How does a binder hold on to a surface that is both greasy and charged? On the ribonuclease VapC from Rhodobacterales, the site in question mixed helical leucines and aromatic rings with arginines and acidic residues. A nanobody had to cover the hydrocarbon without leaving buried charges unpaired.

Target sequence: MIILDTNVLSALRRTERAPQVARWLAAQEDAALRITSITIGEIERGIAMQERRDPQFAADLRQWIDRTMLLFGARILPFGADEARIWGRLSARLGHDGADLMIAACALSHDAVIATRNIADFAPTGARLVDPFAAVP

Starting nanobody: QVQLVESGGGLVQPRGSLRLSCAASGFTFSYVWMSWYRQAPGKEREMVSTIGAKGSLTNYSDSVKGRFTISRDNAKNTVYLHMNSLKPEDTAVYYCNASNNIDLPWGQGTQVTVSS

In silico complex, binder last:
């Protein structure tokens, strides 16, 4: 089970700009891939912020997130009570309450690997990590 | 130059079947998640089905689920839509495009007309 963080998923919108990430993703089994509800929320926040500045681009991003949600379906991991308990313990230990800790809580709850560019942000959580942006075959 | 060429549309009677094809070129097709869309006159383009890069993950909108089947052949750079039990409300221009890439140009589409 591999959880794609927001930066990895967003890079796939423009595969020509991140060919190493696209190649890495194509090497994975489709069935192993997950995203979290937290990532959906982060993308939705970004779309809402774009709506006043560039309404057409915000509409394009909304079509993209709708496609992404349909593709993943039941592979969008919820943030439930079990994840919230892990998140609370991580937050107390690490001294902050950022969205990265919520994603890490999902990964720890499922014993999943996080695919992320932000290795340093996740490393203190103890979650297993891979950086697709640094992957050269 | 990226190209997406849809084909296989036509005029069919209700409860009929069609097989749509989309030939892709100018990008690494096997890296890209693909979707089928449709646009009826006076309506917004809507997504009807999507498929992962390896073809093992598929999903459908509620309006077509159980009637349509998406598939792909990465050796031929082609995505398919098998359409069964067609209804007049399926009448639209059908397009393929990427699920995970917003920069690919749209093809001309292929017209599906289900007689009433």
């Amino acid at each position: 089970m591999i959880i794609l963080d927001t930066n990895v998923l967003s890079a796939l919108r423009r595969t020509e700009r991140a060919p190493q990430v696209a190649r890495w993703l194509a090497a994975q089994e489709d069935a192993a891939l997950r995203i979290t509800s937290i990532t959906i929320g982060e993308i939705e926040r970004g779309i809402a912020m774009q709506e006043r500045r560039d309404p057409q681009f915000a509409a394009d991003l909304r079509q993209w997130i709708d496609r992404t949600m349909l593709l993943f379906g039941a592979r969008i991991l919820p943030f439930g009570a079990d994840e919230a308990r892990i998140w609370g313990r991580l937050s107390a230990r690490l001294g902050h309450d950022g969205a990265d800790l919520m994603i890490a809580a999902c990964a720890l709850s499922h014993d999943a690997v996080i695919a992320t560019r932000n290795i340093a942000d996740f490393a203190p959580t103890g979650a297993r990590l891979v950086d697709p942006f640094a992957a050269v075959p | 130059q990226v190209q997406l060429v849809e084909s296989g549309g036509g005029l069919v009677q209700p409860r009929g079947s069609l097989r749509l094809s989309c030939a892709a070129s100018g990008f690494t097709f096997s890296y890209v998640w693909m979707s089928w869309y449709r646009q009826a006159p006076g309506k917004e383009r809507e997504m009807v089905s999507t498929i992962g890069a390896k073809g093992s993950l598929t999903n459908y909108s509620d309006s077509v689920k159980g009637r349509f089947t998406i598939s792909r052949d990465n050796a031929k750079n082609t995505v398919y839509l098998h359409m069964n039990s067609l209804k007049p409300e399926d009448t639209a221009v059908y397009y393929c495009n990427a699920s995970n890439n917003i920069d690919l140009p749209w093809g001309q589409g292929t017209q599906v007309t289900v007689s009433s």

All structures and outcomes here were computed, not measured. Numbering runs sequentially along each chain, without an antibody scheme. Every mutation was made in the binder, on the best design so far, which we'll call the baseline.

## Variant 1: p.Ser30Asp and p.Leu57Phe

Ser30 in CDR1 grazed target Ala26, while Leu57 in CDR2 lay against target Asp30, Leu71 and Arg75. The pair yielded a binder predicted to grip less firmly than the baseline. No reliable pose emerged, and neither mutation could be blamed individually.

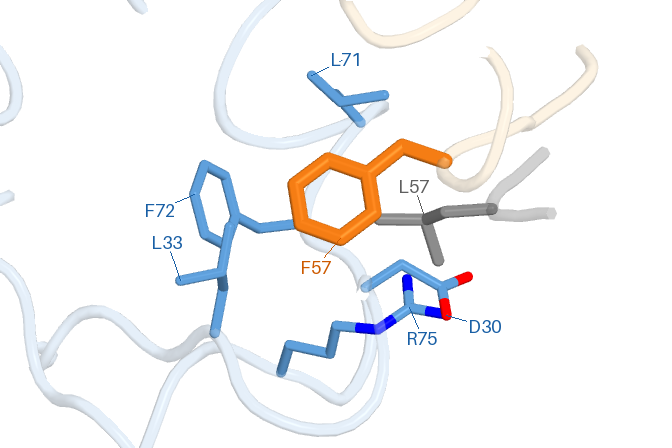
p.Leu57Phe, with the old side chain gray, the new one orange, and target Asp30, Leu33, Leu71, Phe72 and Arg75 blue. Throughout, dashed lines are the polar contacts of just the one model drawn; a bond that most other predictions lack is treated as absent in the text.

## Variant 2: p.Tyr31Ile

Tyr31 in CDR1 rested on target Ala22, Arg23 and Ala26. The prediction for isoleucine: a worse binder. Its pose was uncertain, but a branched side chain may cover this stretch of helix less well than a flat ring.

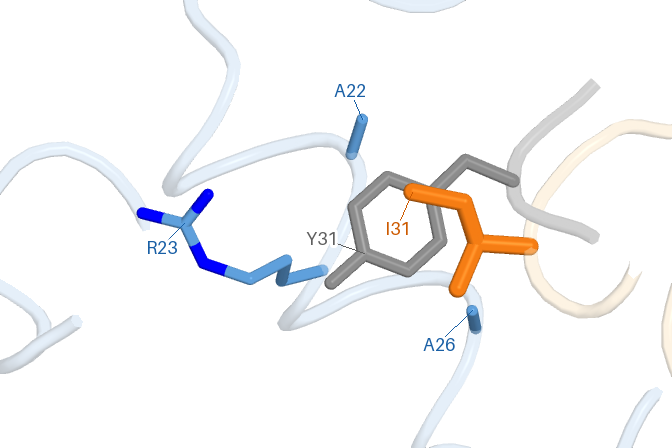
p.Tyr31Ile with target Ala22, Arg23 and Ala26.

## Variant 3: p.Ile51Trp

Ile51 in CDR2 only brushed target Leu71. The tryptophan complex was predicted to bind far less tightly than the baseline, and had no dependable pose. This position usually faces a nanobody's core, so the bulky ring may have distorted the loop.

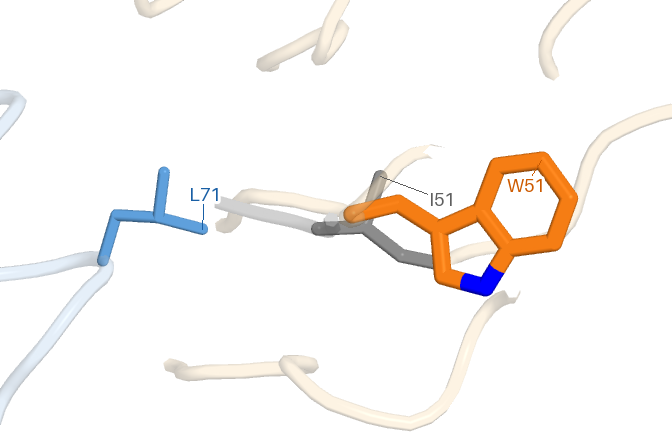
p.Ile51Trp with target Leu71.

## Variant 4: p.Asn59Gln

Asn59 in CDR2 touched target Leu70 and hydrogen-bonded to its backbone. Taken alone, the glutamine variant was expected to bind less tightly. Both contacts moved to target Leu71, an exchange that did not obviously explain the loss.

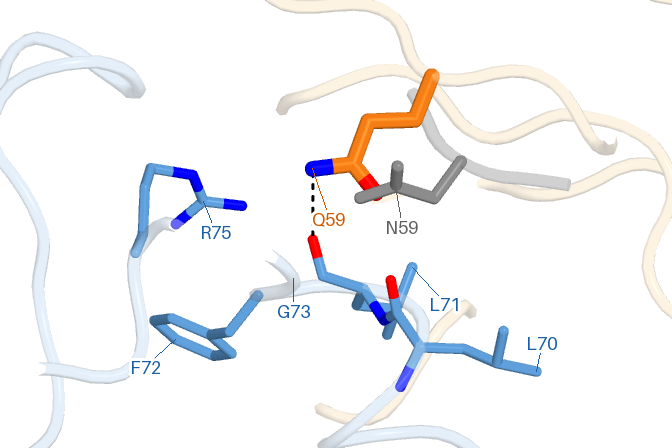
p.Asn59Gln with target Leu70, Leu71, Phe72, Gly73 and Arg75.

## Variant 5: p.Ser35Arg

Ser35 in CDR1 had no lasting contact with the target. Arginine yielded a binder predicted to grip far less firmly. The model found no convincing placement; perhaps a long cation could not fit near target Arg67.

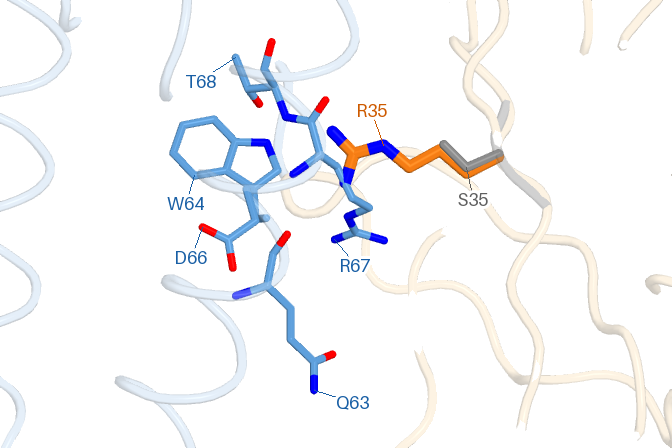
p.Ser35Arg laid onto the earlier design's pose, with target Gln63, Trp64, Asp66, Arg67 and Thr68.

## Variant 6: p.Phe27Arg

Phe27 in CDR1 likewise made no steady target contact. The computed verdict on arginine: a worse binder, with an unresolved pose. Phenylalanine here commonly anchors CDR1, and that support may have been lost.

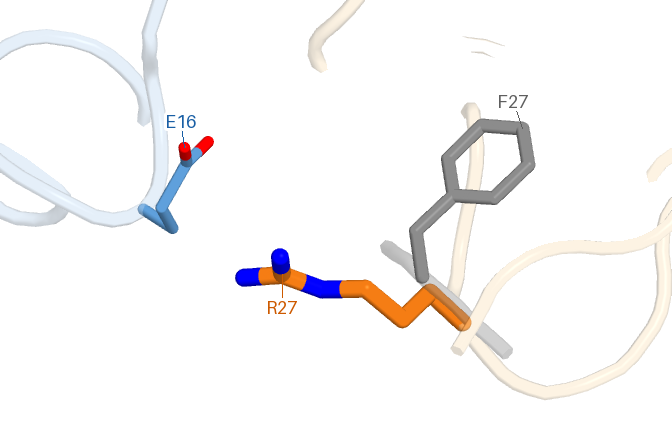
p.Phe27Arg with target Glu16.

## Variant 7: p.Tyr31Glu

Back to Tyr31, lying over target Ala22, Arg23 and Ala26. The glutamate complex was modelled as binding less tightly than the baseline. No trustworthy pose supported a salt bridge to Arg23, and, like isoleucine, glutamate may have been a poor substitute for a ring.

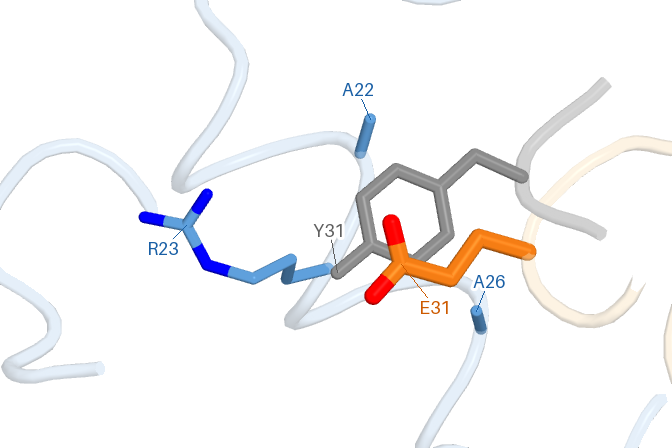
p.Tyr31Glu with target Ala22, Arg23 and Ala26.

## Variant 8: p.Gly52Phe

Gly52 in CDR2 barely reached target Asp30 and Leu71. By itself, phenylalanine was expected to make binding far tighter, and this became the baseline. The ring settled against target Asp30, Leu33, Leu71 and Phe72, while binder Ser99 gained contact with Leu71. It probably filled a largely hydrophobic space that glycine, having no side chain, had left empty.

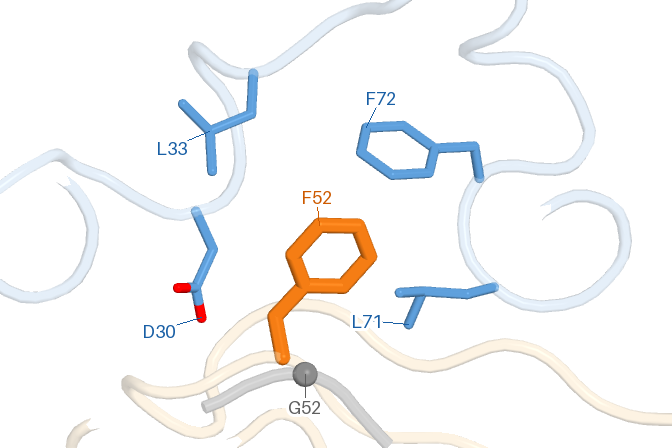
p.Gly52Phe with target Asp30, Leu33, Leu71 and Phe72.

## Variant 9: p.Ala53Leu

Next door, Ala53 skimmed target Asp30. Leucine yielded a binder predicted to grip about as firmly as the baseline, and was not kept. It reached target Leu25 and Ala26, but binder Trp33 and Phe52 left target Phe72, and binder Ser56 lost a hydrogen bond to Asp30. Gains and losses plausibly cancelled.

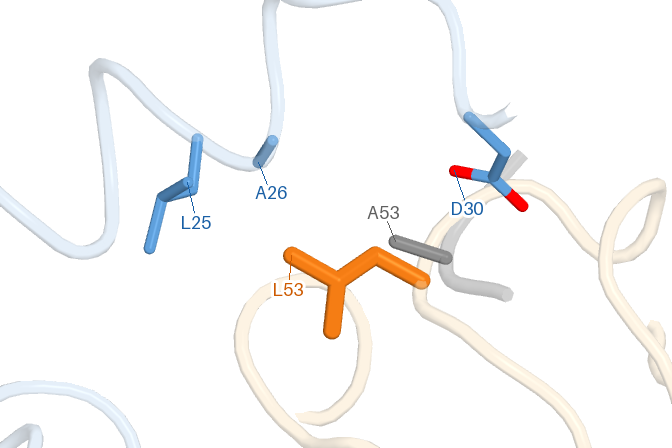
p.Ala53Leu with target Leu25, Ala26 and Asp30.

## Variant 10: p.Thr50Arg

Thr50 in CDR2 sat against target Leu71. The prediction for arginine: a far worse binder. No credible pose remained, perhaps because a large charged group was forced against hydrocarbon.

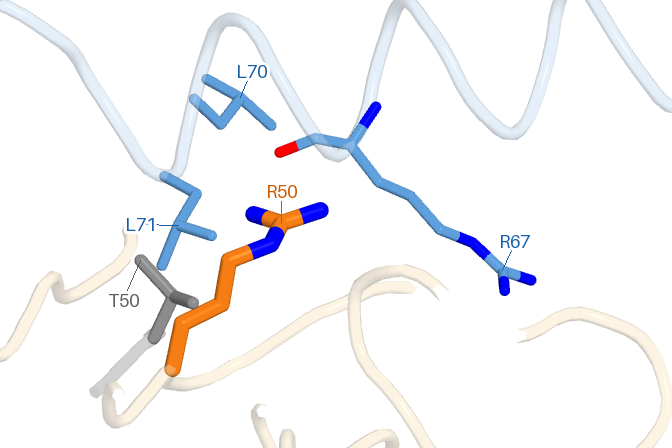
p.Thr50Arg with target Arg67, Leu70 and Leu71.

## Variant 11: p.Phe52Gly and p.Ser99Pro

Phe52 covered target Asp30, Leu33, Leu71 and Phe72, and Ser99 in CDR3 touched Leu71. This complex was predicted to bind far less tightly, and could not be placed with confidence. Removing the ring could account for that, leaving proline's own effect unknown.

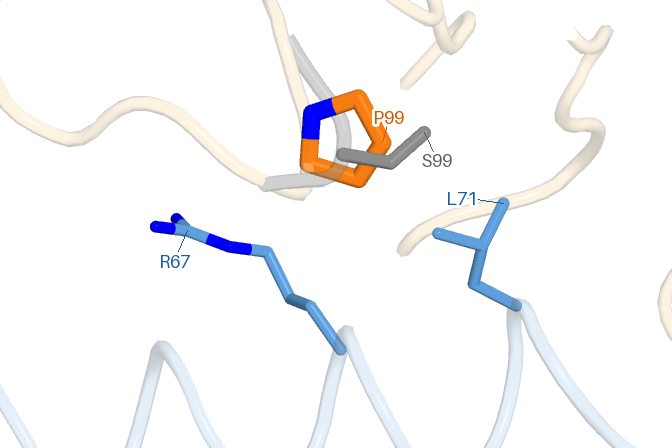
p.Ser99Pro with target Arg67 and Leu71.

## Variant 12: p.Ile102His

Ile102 in CDR3 contacted target Arg13 and Trp64, with a backbone-to-backbone hydrogen bond to Arg13. On its own, histidine was expected to weaken binding. It merely grazed target Arg13 and Arg67, without that bond, suggesting that the more polar ring had unseated this part of the loop.

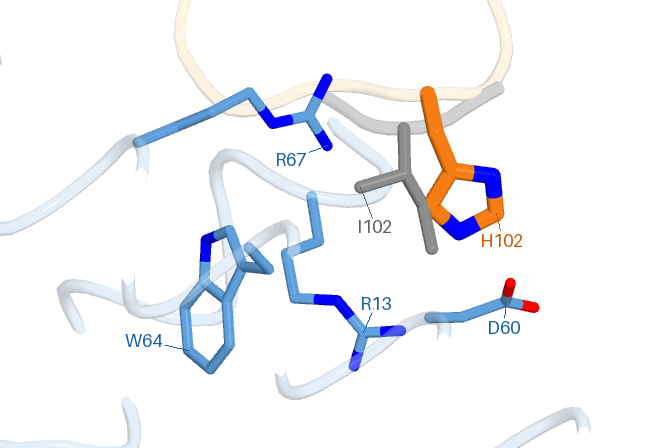
p.Ile102His with target Arg13, Asp60, Trp64 and Arg67.

## Variant 13: p.Tyr31Trp and p.Phe52Tyr

Tyr31 lay on target Ala22, Arg23 and Ala26, and Phe52 on target Asp30, Leu33, Leu71 and Phe72. Together the mutations yielded a binder predicted to grip less firmly. Trp31 added target Pro19; Tyr52 hydrogen-bonded to target Arg75 and the Leu71 backbone but left Phe72. Those bonds may not have repaid the cost of burying a hydroxyl, though either mutation could have been responsible.

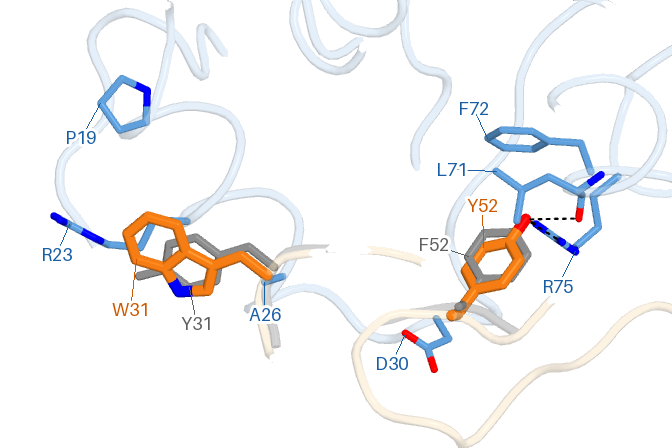
p.Phe52Tyr and p.Tyr31Trp with target Pro19, Arg23, Ala26, Asp30, Leu71, Phe72 and Arg75.

## Variant 14: p.Phe52Gly and p.Leu57Phe

Phe52 occupied the patch around target Leu33, Leu71 and Phe72, while Leu57 met target Asp30 and Arg75. The computed result: a far worse binder. Phe57 reached target Leu71, Phe72 and Arg75, but Gly52 hardly touched anything, and binder Ile102 lost its backbone bond to target Arg13. A ring at 57 apparently could not replace the one at 52.

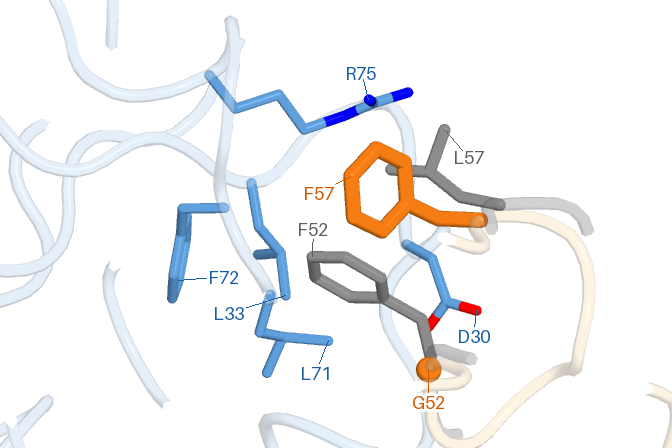
p.Leu57Phe and p.Phe52Gly with target Asp30, Leu33, Leu71, Phe72 and Arg75.

## Variant 15: p.Trp33Phe and p.Asp103Gln

Trp33 in CDR1 contacted target Leu12, Leu71 and Phe72. Asp103 in CDR3 formed a salt bridge with target Arg14, though close to the like charge of target Glu16. The resulting complex was predicted to bind less tightly. Phe33 traded Phe72 for target Arg67 and Thr68, and Gln103 lost the salt bridge, only brushing target Asp60. Either loss might have mattered.

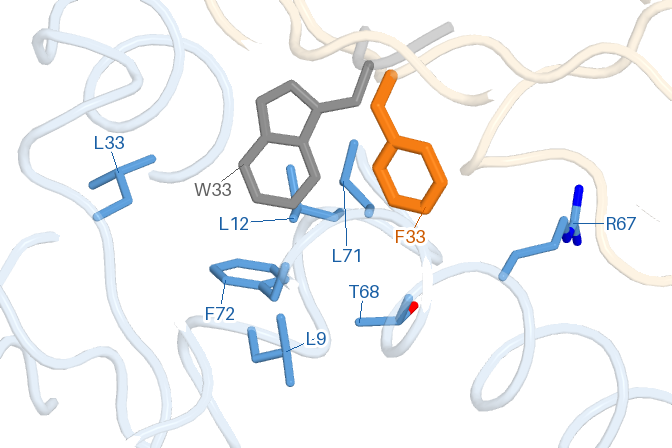
p.Trp33Phe with target Leu9, Leu12, Leu33, Arg67, Thr68, Leu71 and Phe72.

## Variant 16: p.Asn100Leu

Asn100 in CDR3 used its backbone to hydrogen-bond with target Arg13 and Trp64. Taken alone, the leucine variant was expected to bind more tightly, and it became the baseline. Leu100 kept the Trp64 bond and nestled among target Leu12, Trp64, Thr68 and Leu71. Burying a nonpolar side chain there probably outweighed the lost Arg13 bond.

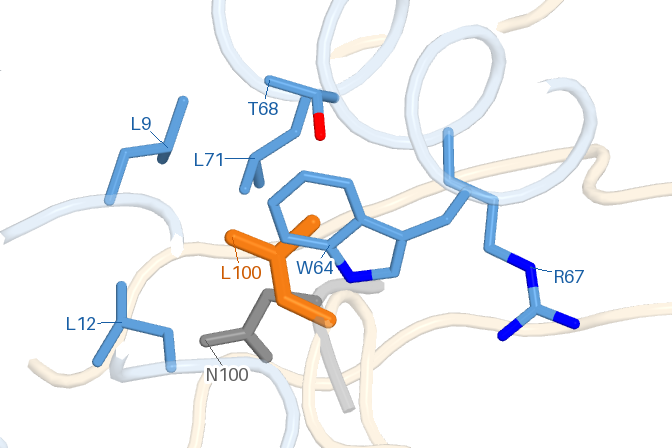
p.Asn100Leu with target Leu9, Leu12, Trp64, Arg67, Thr68 and Leu71.

## Variant 17: p.Tyr31His and p.Ala53Met

Tyr31 now touched just target Arg23 and Ala26, and Ala53 still skimmed target Asp30. The pair yielded a binder predicted to grip more firmly, and both were carried forward. His31 regained target Ala22, Met53 reached target Leu25 and Ala26, and binder Lys54 bonded to the target's Gln28 backbone. A compact ring and a flexible chain may have fitted this helix well together. Leucine at 53 had reached the same residues without benefit, and neither mutation could claim sole credit.

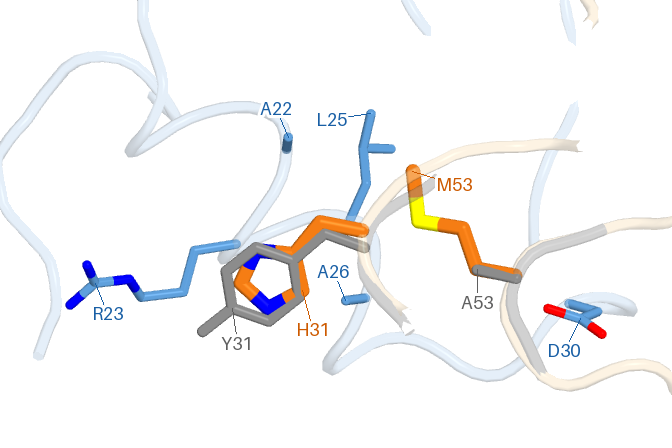
p.Tyr31His and p.Ala53Met with target Ala22, Arg23, Leu25, Ala26 and Asp30.

## Variant 18: p.Ser99Leu

Ser99 leaned on target Leu71. The prediction for leucine: a worse binder. Leu99 kept that contact and added packing and a backbone hydrogen bond with target Arg67, but binder Leu100 lost its Arg67 contact and its bond to target Trp64. The larger side chain may have displaced its neighbour.

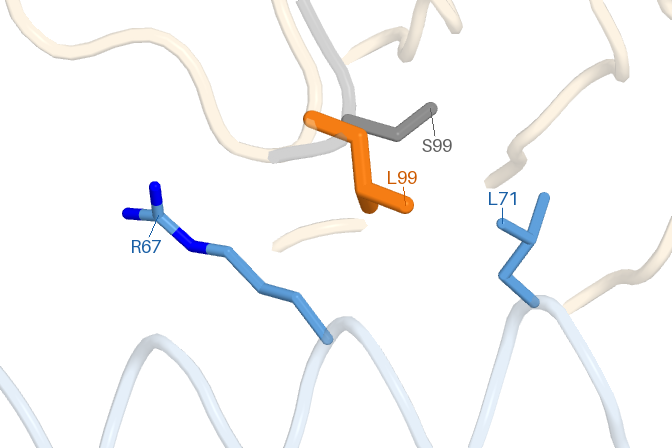
p.Ser99Leu with target Arg67 and Leu71.

## What this target wants

The best design was variant 17, carrying p.Tyr31His, p.Gly52Phe, p.Ala53Met and p.Asn100Leu. Its interface was modelled with confidence, and its predicted binding was far stronger than at the start.

Final nanobody: QVQLVESGGGLVQPRGSLRLSCAASGFTFSHVWMSWYRQAPGKEREMVSTIFMKGSLTNYSDSVKGRFTISRDNAKNTVYLHMNSLKPEDTAVYYCNASLNIDLPWGQGTQVTVSS

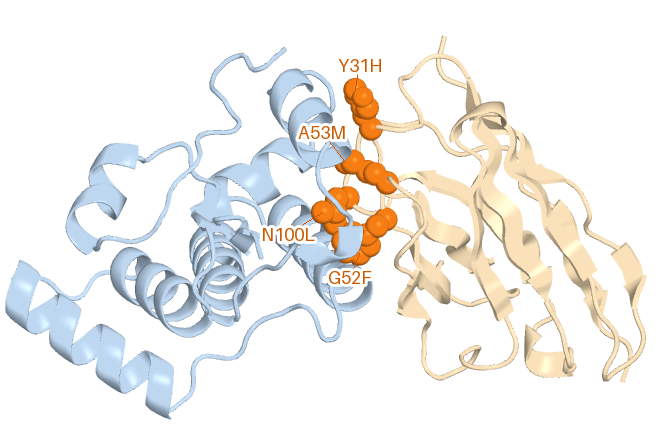
The whole final complex, with the target pale blue, the binder pale orange, and side chains that differ from the start as orange spheres.

Above all, the predictions favored covering the hydrophobic surface around target Leu71: phenylalanine at binder position 52, leucine at 100 reaching target Trp64, and Trp33 retained alongside. Over the target helix from Ala22 to Ala26, they favored a ring at 31, with histidine there and methionine at 53 supported as a pair.

Around that centre, the favored design kept polar contacts from binder residues 54 to 56 to target Glu29 and Asp30. Binder Ile102 held target Arg13, and Asp103 lay against target Arg14 and Thr15.

The predictions argued against arginine at binder positions 27, 35 and 50, isoleucine or glutamate at 31, histidine at 102, and extra bulk at 51, 59 or 99. Hydrophobic side chains paid off where they seemed to fill vacant space without dislodging the contacts around them.